Designing a minibinder against an arrestin-like domain from Planctomycetia

The surface covered by the binder was made mostly of loops, with a few strand residues alongside, and it mixed aromatic and aliphatic side chains with charged groups and exposed backbone. It belonged to an arrestin-like N-terminal domain-containing protein from Planctomycetia, and the binder was a helical miniprotein of 64 residues. All structures and binding outcomes described here were computed, and none was measured in an assay.

Target sequence: MRGEPEVRVEVTGDRFHPGDEVRGAFVLPGGPPADADSVEVSVLWHTSGKGTEDLGVIHFEDWTAAAGTLPELPNPGTFAVRLPNTPWSYDGTLVKVHWVARVRLRFGASGEVVAEAPFVLAPREPT

Starting binder sequence: MNPRLAALTAETLSKMSYDELKGARRWLIDFLQVTNDPDESKATFDALEIVAFLQMIKEKEMRQ

Co-folded model of the target and the binder:
């Protein structure tokens, strides 16, 4: 039985370095609901802690009802993106930088489901 | 080391107004996205922690 729509996302691995390719997959186990508006897949970093949240998106795909592309949504679907040099993941006292793969489903007037898979971008150790 | 980053020390930041700290934070976030130097990234994060701390102090003063 399907009540609330469900989204899941995974990333292969959890720790990466500049220039590495991050790969992942997503699934909507019951499929998108009949009133789905959009599914978005992204890889991004964002800050948390003191101050306004900053965010940088390095990979983005969507399927929307408005563009007529929702029937083309792969389920399950996959993604791959090459990571930039910076910013690195950071776990500070007052400031943090997080990297995630994210899938967002929007449906109905105001329905939304978000799933995230966190990972770390860190520099390679020098010799 | 970028000279502007090197000038953002605890001493110089502590003399900034709240608005100047907001500008410093924005510059540091922008710089973090373009630096390729691990020492610069670390210094940028260190400066961001100092800015966050100073902003918190000034916000408490504004509430009183």
């Amino acid at each position: 039985m399907r009540g609330e729509p469900e989204v899941r996302v995974e990333v292969t691995g959890d720790r990466f370095h500049p220039g590495d390719e991050v790969r992942g997959a997503f699934v909507l186990p019951g499929g998108p609901p009949a009133d789905a508006d959009s599914v978005e897949v992204s890889v991004l970093w964002h800050t948390s802690g003191k101050g306004t949240e900053d965010l940088g998106v390095i990979h983005f795909e969507d399927w929307t009802a408005a563009a007529g592309t929702l029937p083309e949504l792969p389920n399950p679907g996959t993604f791959a993106v090459r990571l930039p040099n910076t910013p690195w993941s950071y776990d500070g006292t007052l400031v943090k930088v997080h990297w995630v793969a994210r899938v967002r489903l929007r449906f109905g007037a105001s329905g939304e489901v978000v799933a995230e898979a966190p990972f770390v971008l860190a520099p390679r150790e020098p010799t | 080391m970028n000279p502007r980053l090197a000038a953002l020390t605890a001493e110089t930041l502590s003399k900034m107004s709240y608005d100047e700290l907001k500008g410093a934070r924005r510059w540091l976030i922008d710089f973090l996205q373009v630096t390729n130097d691990p020492d610069e990234s670390k210094a940028t994060f260190d400066a961001l922690e100092i800015v966050a701390f100073l902003q918190m102090i000034k916000e408490k003063e504004m509430r009183q």

On the target, the site took in the strand residues W45, T47 and V97, a loop stretch carrying K50, T52 and D54, and another running from N85 to V95. Helix 3 of the starting binder set R25 and I29 against target D54, L32 against target T86 and P87, and Q33 against target W45. Helix 4 laid P38 and S41 on target W88, F45 on target Y90 and V97, and E49 along the target loop from Y90 to V95. Every substitution below was made in the binder, and each variant was built from and compared with the current lead, the best design up to that point.

With S41I and Q55R swapped in, the starting design ended up a far weaker binder in the prediction. Binder S41 had rested on target W88, while binder Q55 only grazed target K50. No reliable bound arrangement emerged, so there were no new contacts to inspect. A branched, nonpolar isoleucine may have fitted poorly beside the W88 loop, though this pair could not separate the two substitutions.

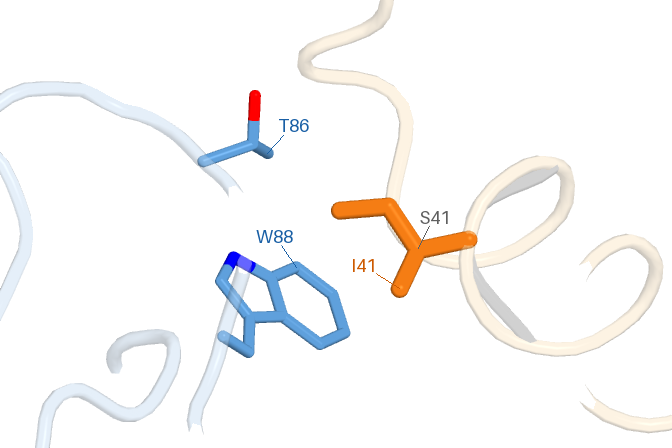
S41I near target T86 and W88, overlaid on the earlier design's pose, with the old side chain gray, the new one orange and target residues blue. In every panel, a dashed line is a polar contact in that particular model; the text counts only contacts that most of the models share.

Predicted engagement of the target by the S41Q, K42P variant intensified greatly. Where serine had only leaned on target W88, binder Q41 hydrogen-bonded to the backbone of target N85 and W88 and lay against T86 and W88. Binder P42 also settled on W88, whereas the lysine had made no lasting contact, and binder T35 gave up its backbone hydrogen bond to target T86. Glutamine's longer reach and amide tip plausibly suited the exposed loop backbone, and a proline ring can sit well on a tryptophan, but the credit belonged to the pair. This variant became the current lead.

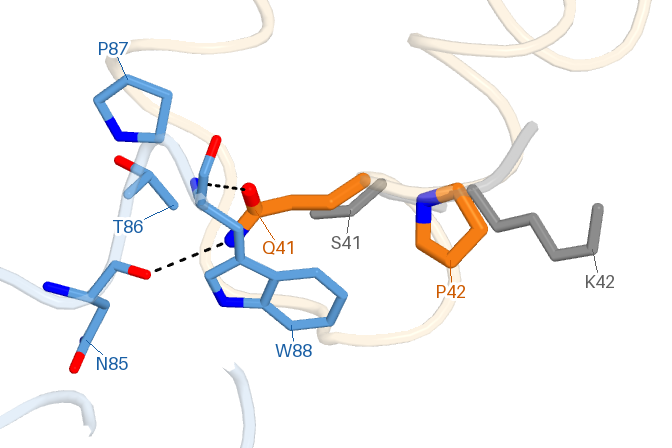
S41Q and K42P with target N85, T86, P87 and W88.

Next came Q41M with F53W, and the predicted outcome was a loss of affinity. Binder M41 lay against target T86, P87 and W88, but methionine has no amide, and the hydrogen bonds of Q41 disappeared. Binder W53 made fuller contact with target L94 than phenylalanine had, and binder N36 gained a hydrogen bond to target N85, while binder P42 and F45 came off target W88. The added contacts apparently did not repay the lost ones, although either substitution could have contributed.

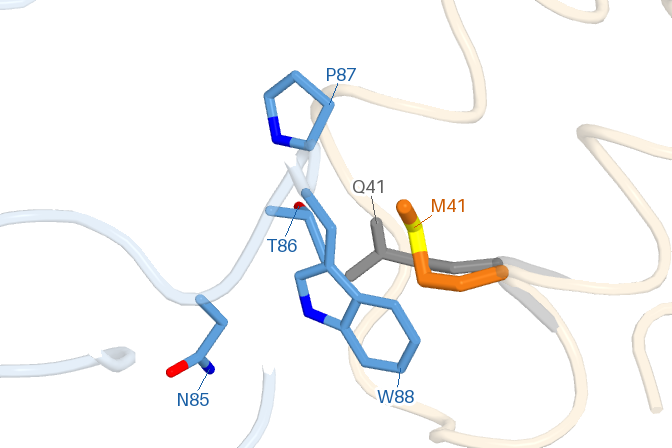
Q41M with target N85, T86, P87 and W88.

Swapping in R26A and E49V gave a much weaker predicted binder, with no dependable placement on the target. In the lead, binder R26 formed a salt bridge with target D54. Binder E49 lay along target Y90, G92, T93 and L94 and hydrogen-bonded to the backbone of T93, L94 and V95. A carboxylate is well suited to accepting bonds from a run of backbone NH groups, which valine cannot do, and alanine cannot form a salt bridge. Either loss might have been enough.

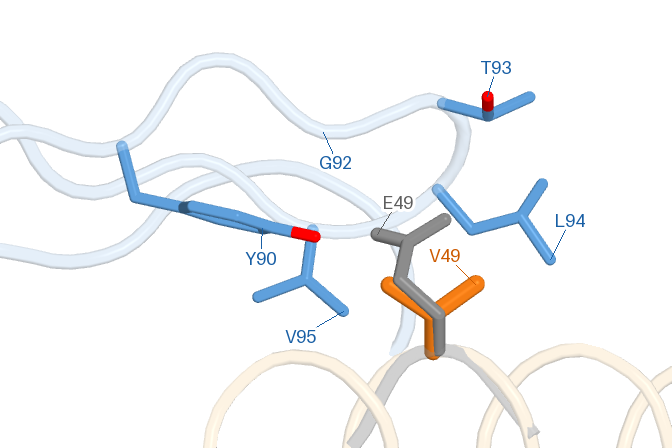
E49V overlaid on the earlier design's pose, with target Y90, G92, T93, L94 and V95.

Modelled engagement by the M56E variant persisted essentially unchanged. Binder M56 had touched target K50 and L94, whereas E56 kept only K50, and binder F45 lost contact with target W88. A glutamate near a lysine might look attractive, but no salt bridge appeared. The position seemed tolerant, and the lead kept its methionine.

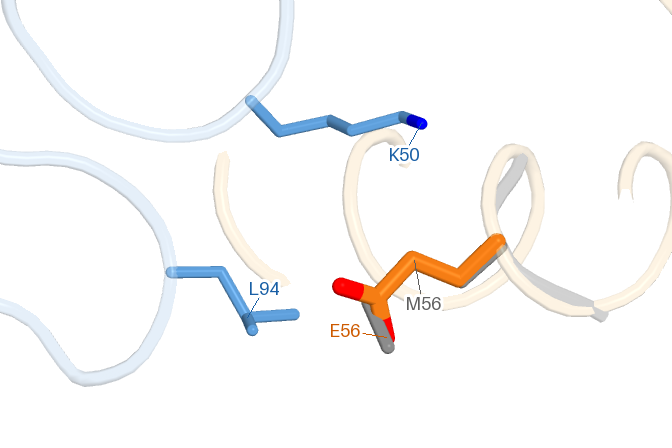
M56E with target K50 and L94.

For Q55R alone, the prediction was no real change in affinity. Glutamine had only brushed target K50, and arginine found no stable partner. Elsewhere, binder E49 gained contact with target V95, while binder R25, F45 and A52 slipped off target G51, W88 and K50, respectively. The substitution was not kept, but its neutrality here pointed to S41I as the likelier cause of the first variant's loss.

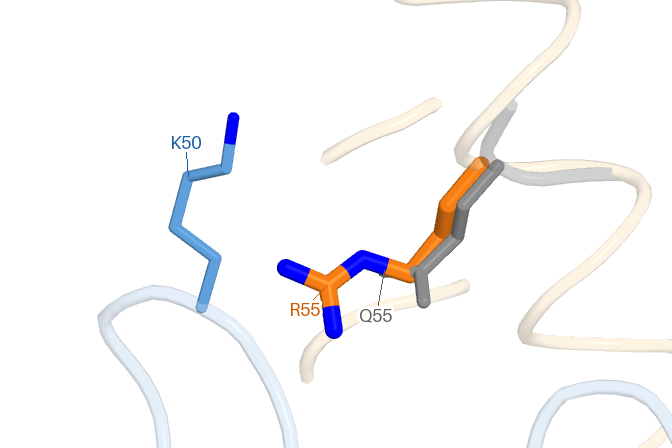
Q55R with target K50.

With Q33E and A52F, the binder ended up far weaker in the model. Binder E33 still lay on target W45, but the backbone hydrogen bond from this position to target T86 was gone. Alanine at binder position 52 had met target K50 and L94, and phenylalanine reached G49 and V95 as well. Binder R25 also traded its contact with target G51 for a hydrogen bond to the backbone of K50. The large ring may have crowded the loops, or the new negative charge may have been unwelcome near target D54. In any case, touching more residues did not improve the design.

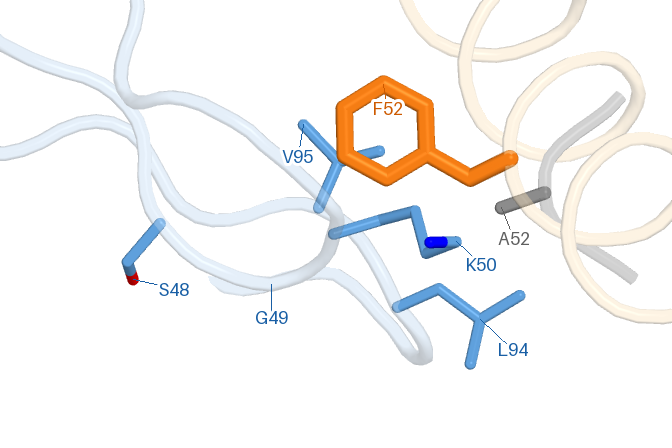
A52F with target S48, G49, K50, L94 and V95.

Computed engagement by the Q33L, E49N variant waned sharply, and no credible complex was obtained. Leucine replaced the binder glutamine that had lain on target W45. Asparagine replaced the glutamate that held the backbone of target T93 to V95, and although it can form hydrogen bonds, it is shorter and uncharged. Position 49 therefore may have needed reach and charge as well as polarity, with Q33L an alternative explanation.

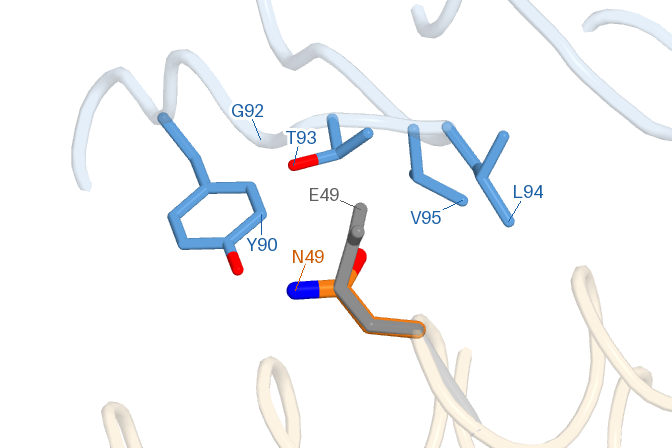
E49N overlaid on the earlier design's pose, with target Y90, G92, T93, L94 and V95.

R25M was then tried, with a large loss of affinity as the predicted outcome. Binder R25 had touched target G51, hydrogen-bonded to the backbone of T52 and formed a salt bridge with D54. Methionine retained only the G51 contact. Because this was a single substitution, the lesson was fairly direct: a long, flexible side chain was not enough, and the arginine's charged, hydrogen-bonding tip appeared to be what mattered.

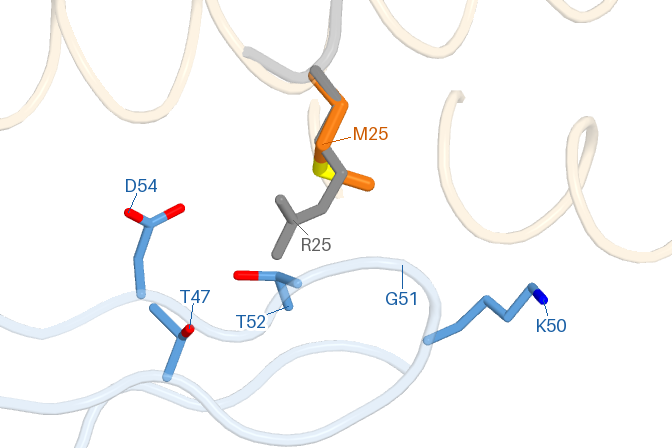
R25M with target T47, K50, G51, T52 and D54.

Swapping in F53Y and Q55R produced a stronger predicted binder, which became the current lead. Binder Y53 skimmed target L94 just as phenylalanine had, and binder R55 had no lasting contact. Binder E49 gained contact with target V95, F45 left target W88, and R25 let go of target G51 and T52 while keeping its salt bridge to D54. Since Q55R alone had been neutral, the gain presumably came from the tyrosine or the combination, but the contacts did not explain it.

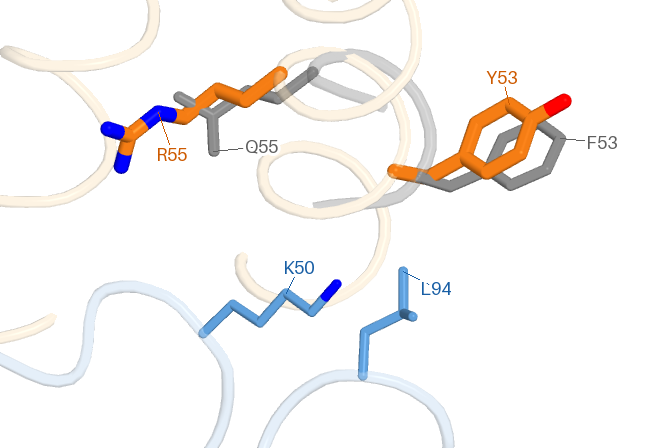
F53Y and Q55R with target K50 and L94.

Predicted engagement by the Q41I, K60E variant fell steeply, leaving no trustworthy pose. Binder K60 had no regular partner on the target, whereas binder Q41 was bonded to the backbone of target N85 and W88. Isoleucine cannot make those side-chain bonds and was the more obvious suspect, though the charge reversal at position 60 could also have mattered.

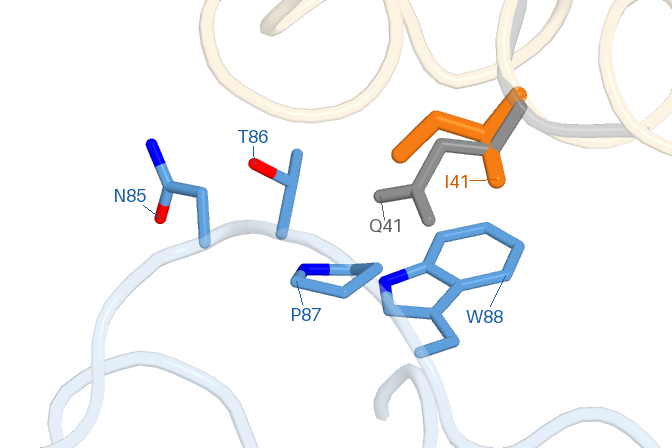
Q41I overlaid on the earlier design's pose, with target N85, T86, P87 and W88.

For T35L with P38M, the computed outcome was a large loss of affinity. Binder L35, in the loop between helices 3 and 4, pressed on target T86, which threonine had hardly reached. Binder M38 lay on target W88 as proline had, and binder Q33 lost its backbone hydrogen bond to target T86. These modest changes did not account for so large a drop. One possibility was that threonine and proline helped shape the turn into helix 4.

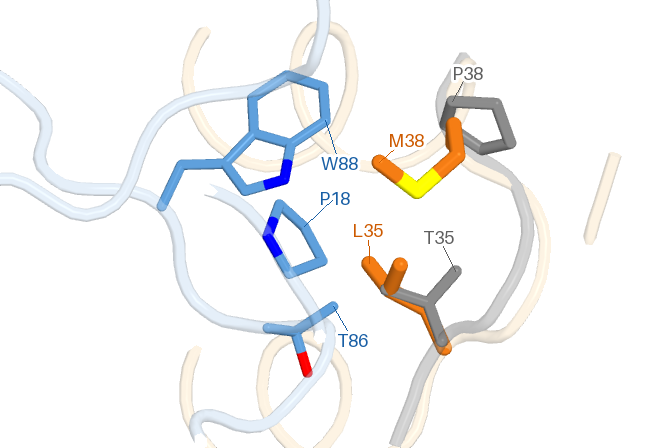
P38M and T35L with target P18, T86 and W88.

With R25H and L48A, the binder again ended up much weaker in the prediction and had no well-supported position on the target. Histidine is shorter than arginine and mostly neutral, so it was unlikely to preserve the salt bridge from binder position 25 to target D54. Binder L48 had only glanced off target V95, although shrinking it might have disturbed the binder's own packing.

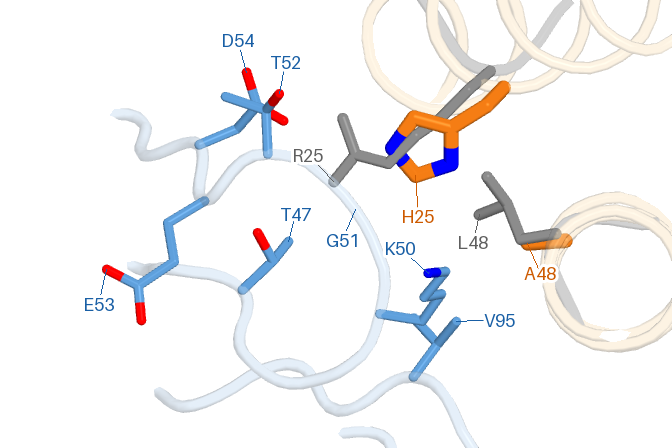
R25H and L48A with target T47, K50, G51, T52, E53, D54 and V95.

Modelled engagement by the T44I variant intensified, and it became the current lead. Neither threonine nor isoleucine at this helix 4 position made a sustained contact with the target, so the interface offered no direct explanation. Isoleucine is more hydrophobic and generally more comfortable in a helix, and it may have steadied the segment carrying binder Q41 and F45.

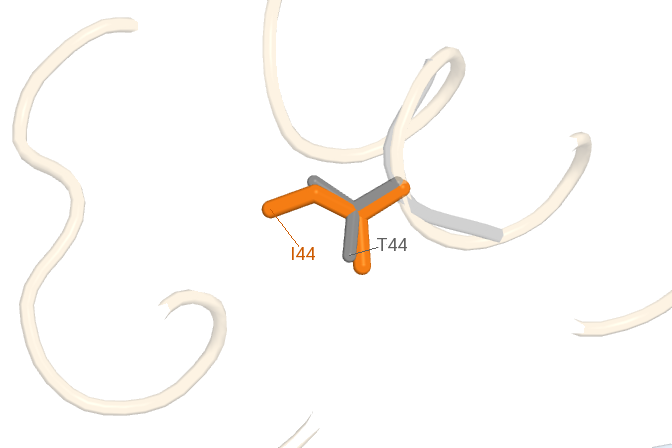
T44I, with no target residue near enough to be drawn.

I29F with L48K followed, and the predicted outcome was a large loss of affinity, without a convincing complex. Binder I29 had rested against target D54, and binder L48 lay at the edge of target V95. A phenyl ring might have crowded the salt bridges to D54, while lysine brought a charge into a previously nonpolar spot. The two effects could not be separated.

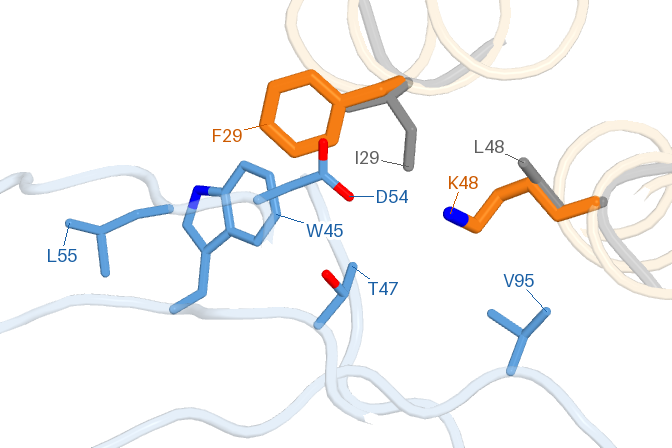
I29F and L48K overlaid on the earlier design's pose, with target W45, T47, D54, L55 and V95.

Swapping in R25L and F45L left a far weaker predicted binder whose placement was unresolved. Leucine at binder position 25 could not pair with target D54, and at position 45 it offered less surface than the aromatic ring that had covered target Y90 and V97. Given the result for R25M, losing the arginine could have sufficed, so this variant said little about F45 itself.

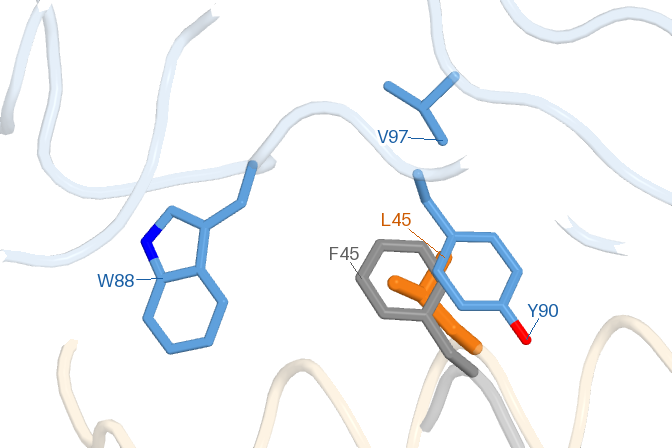
F45L with target W88, Y90 and V97.

Computed engagement by the Q41I variant waned drastically, and no reliable pose was found. This time the substitution stood alone, showing that K60E had not been needed for the earlier loss. Isoleucine removed the amide that bonded to the backbone of target N85 and W88. Its branching near the main chain probably added a problem of shape, since it had also fared badly in place of serine, which lacked those bonds, while unbranched methionine had been part of a milder loss.

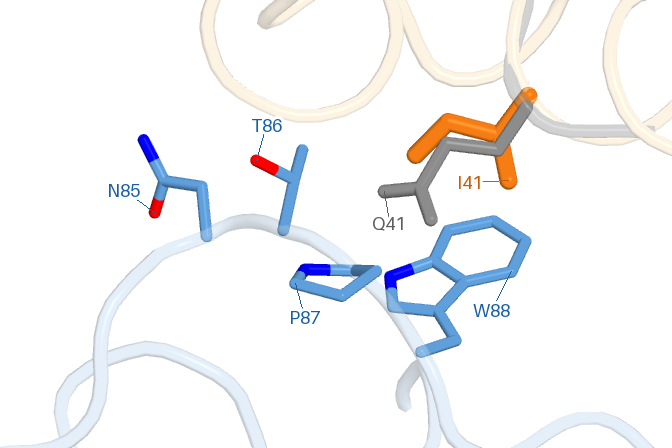
Q41I overlaid on the earlier design's pose, with target N85, T86, P87 and W88.

For R25D with E49P, the prediction was a large loss of affinity, with no dependable bound structure. Aspartate at binder position 25 would face the like charge of target D54. Proline at binder position 49 removed the carboxylate that held the backbone of target T93 to V95, and it could also have bent helix 4.

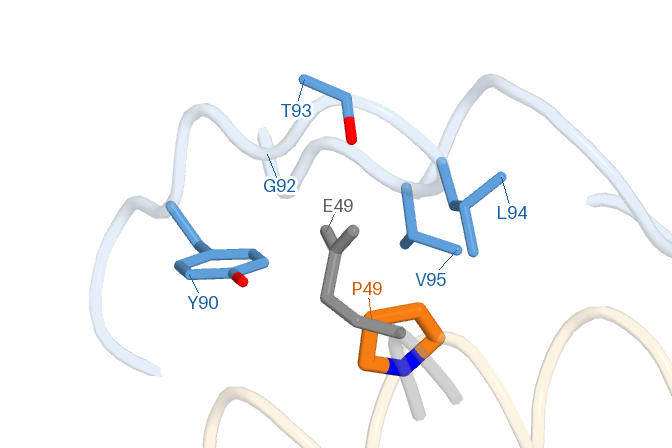
E49P with target Y90, G92, T93, L94 and V95.

The best design overall was thus the lead reached with T44I, carrying S41Q, K42P, T44I, F53Y and Q55R. Its predicted binding was far better than that of the starting design, and its interface was modelled with confidence.

Final binder sequence: MNPRLAALTAETLSKMSYDELKGARRWLIDFLQVTNDPDEQPAIFDALEIVAYLRMIKEKEMRQ

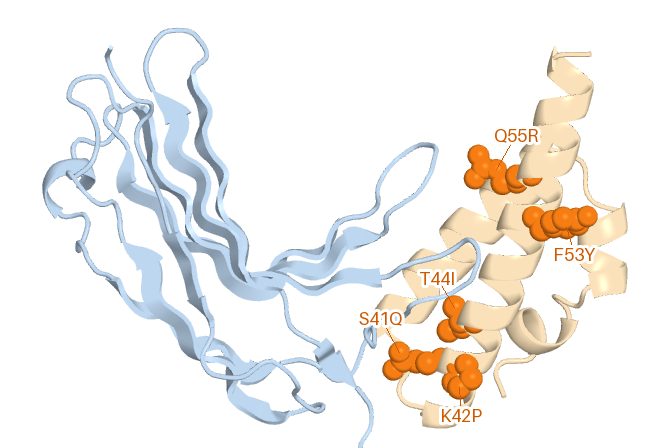
The whole final complex, with the target pale blue, the binder pale orange and the side chains that differ from the start shown as orange spheres.

For this target, the predictions favored a binder anchored in three places. At target D54, they favored arginine at binder position 25, with R26 also forming a salt bridge and I29 packed alongside. At the target loop from N85 to W88, they favored glutamine at binder position 41 to bond with the backbone, accompanied by P38 and P42 on W88 and L32 on T86 and P87. At the target loop from Y90 to V95, they favored glutamate at binder position 49, flanked by the aromatic F45 on Y90 and V97 and the small A52 on L94. Single substitutions supported the choices at positions 25 and 41, whereas E49 was only ever changed together with another residue.

The predictions disfavored neutral or acidic replacements for R25, nonpolar side chains at position 41, especially isoleucine, and loss of the carboxylate at position 49. More tentatively, they argued against added bulk at binder positions 29 and 52 and against altering Q33, T35, P38 or L48. Positions 55 and 56 tolerated the changes tried, while isoleucine at 44, and tyrosine at 53 paired with arginine at 55, were favored for reasons the contacts did not reveal.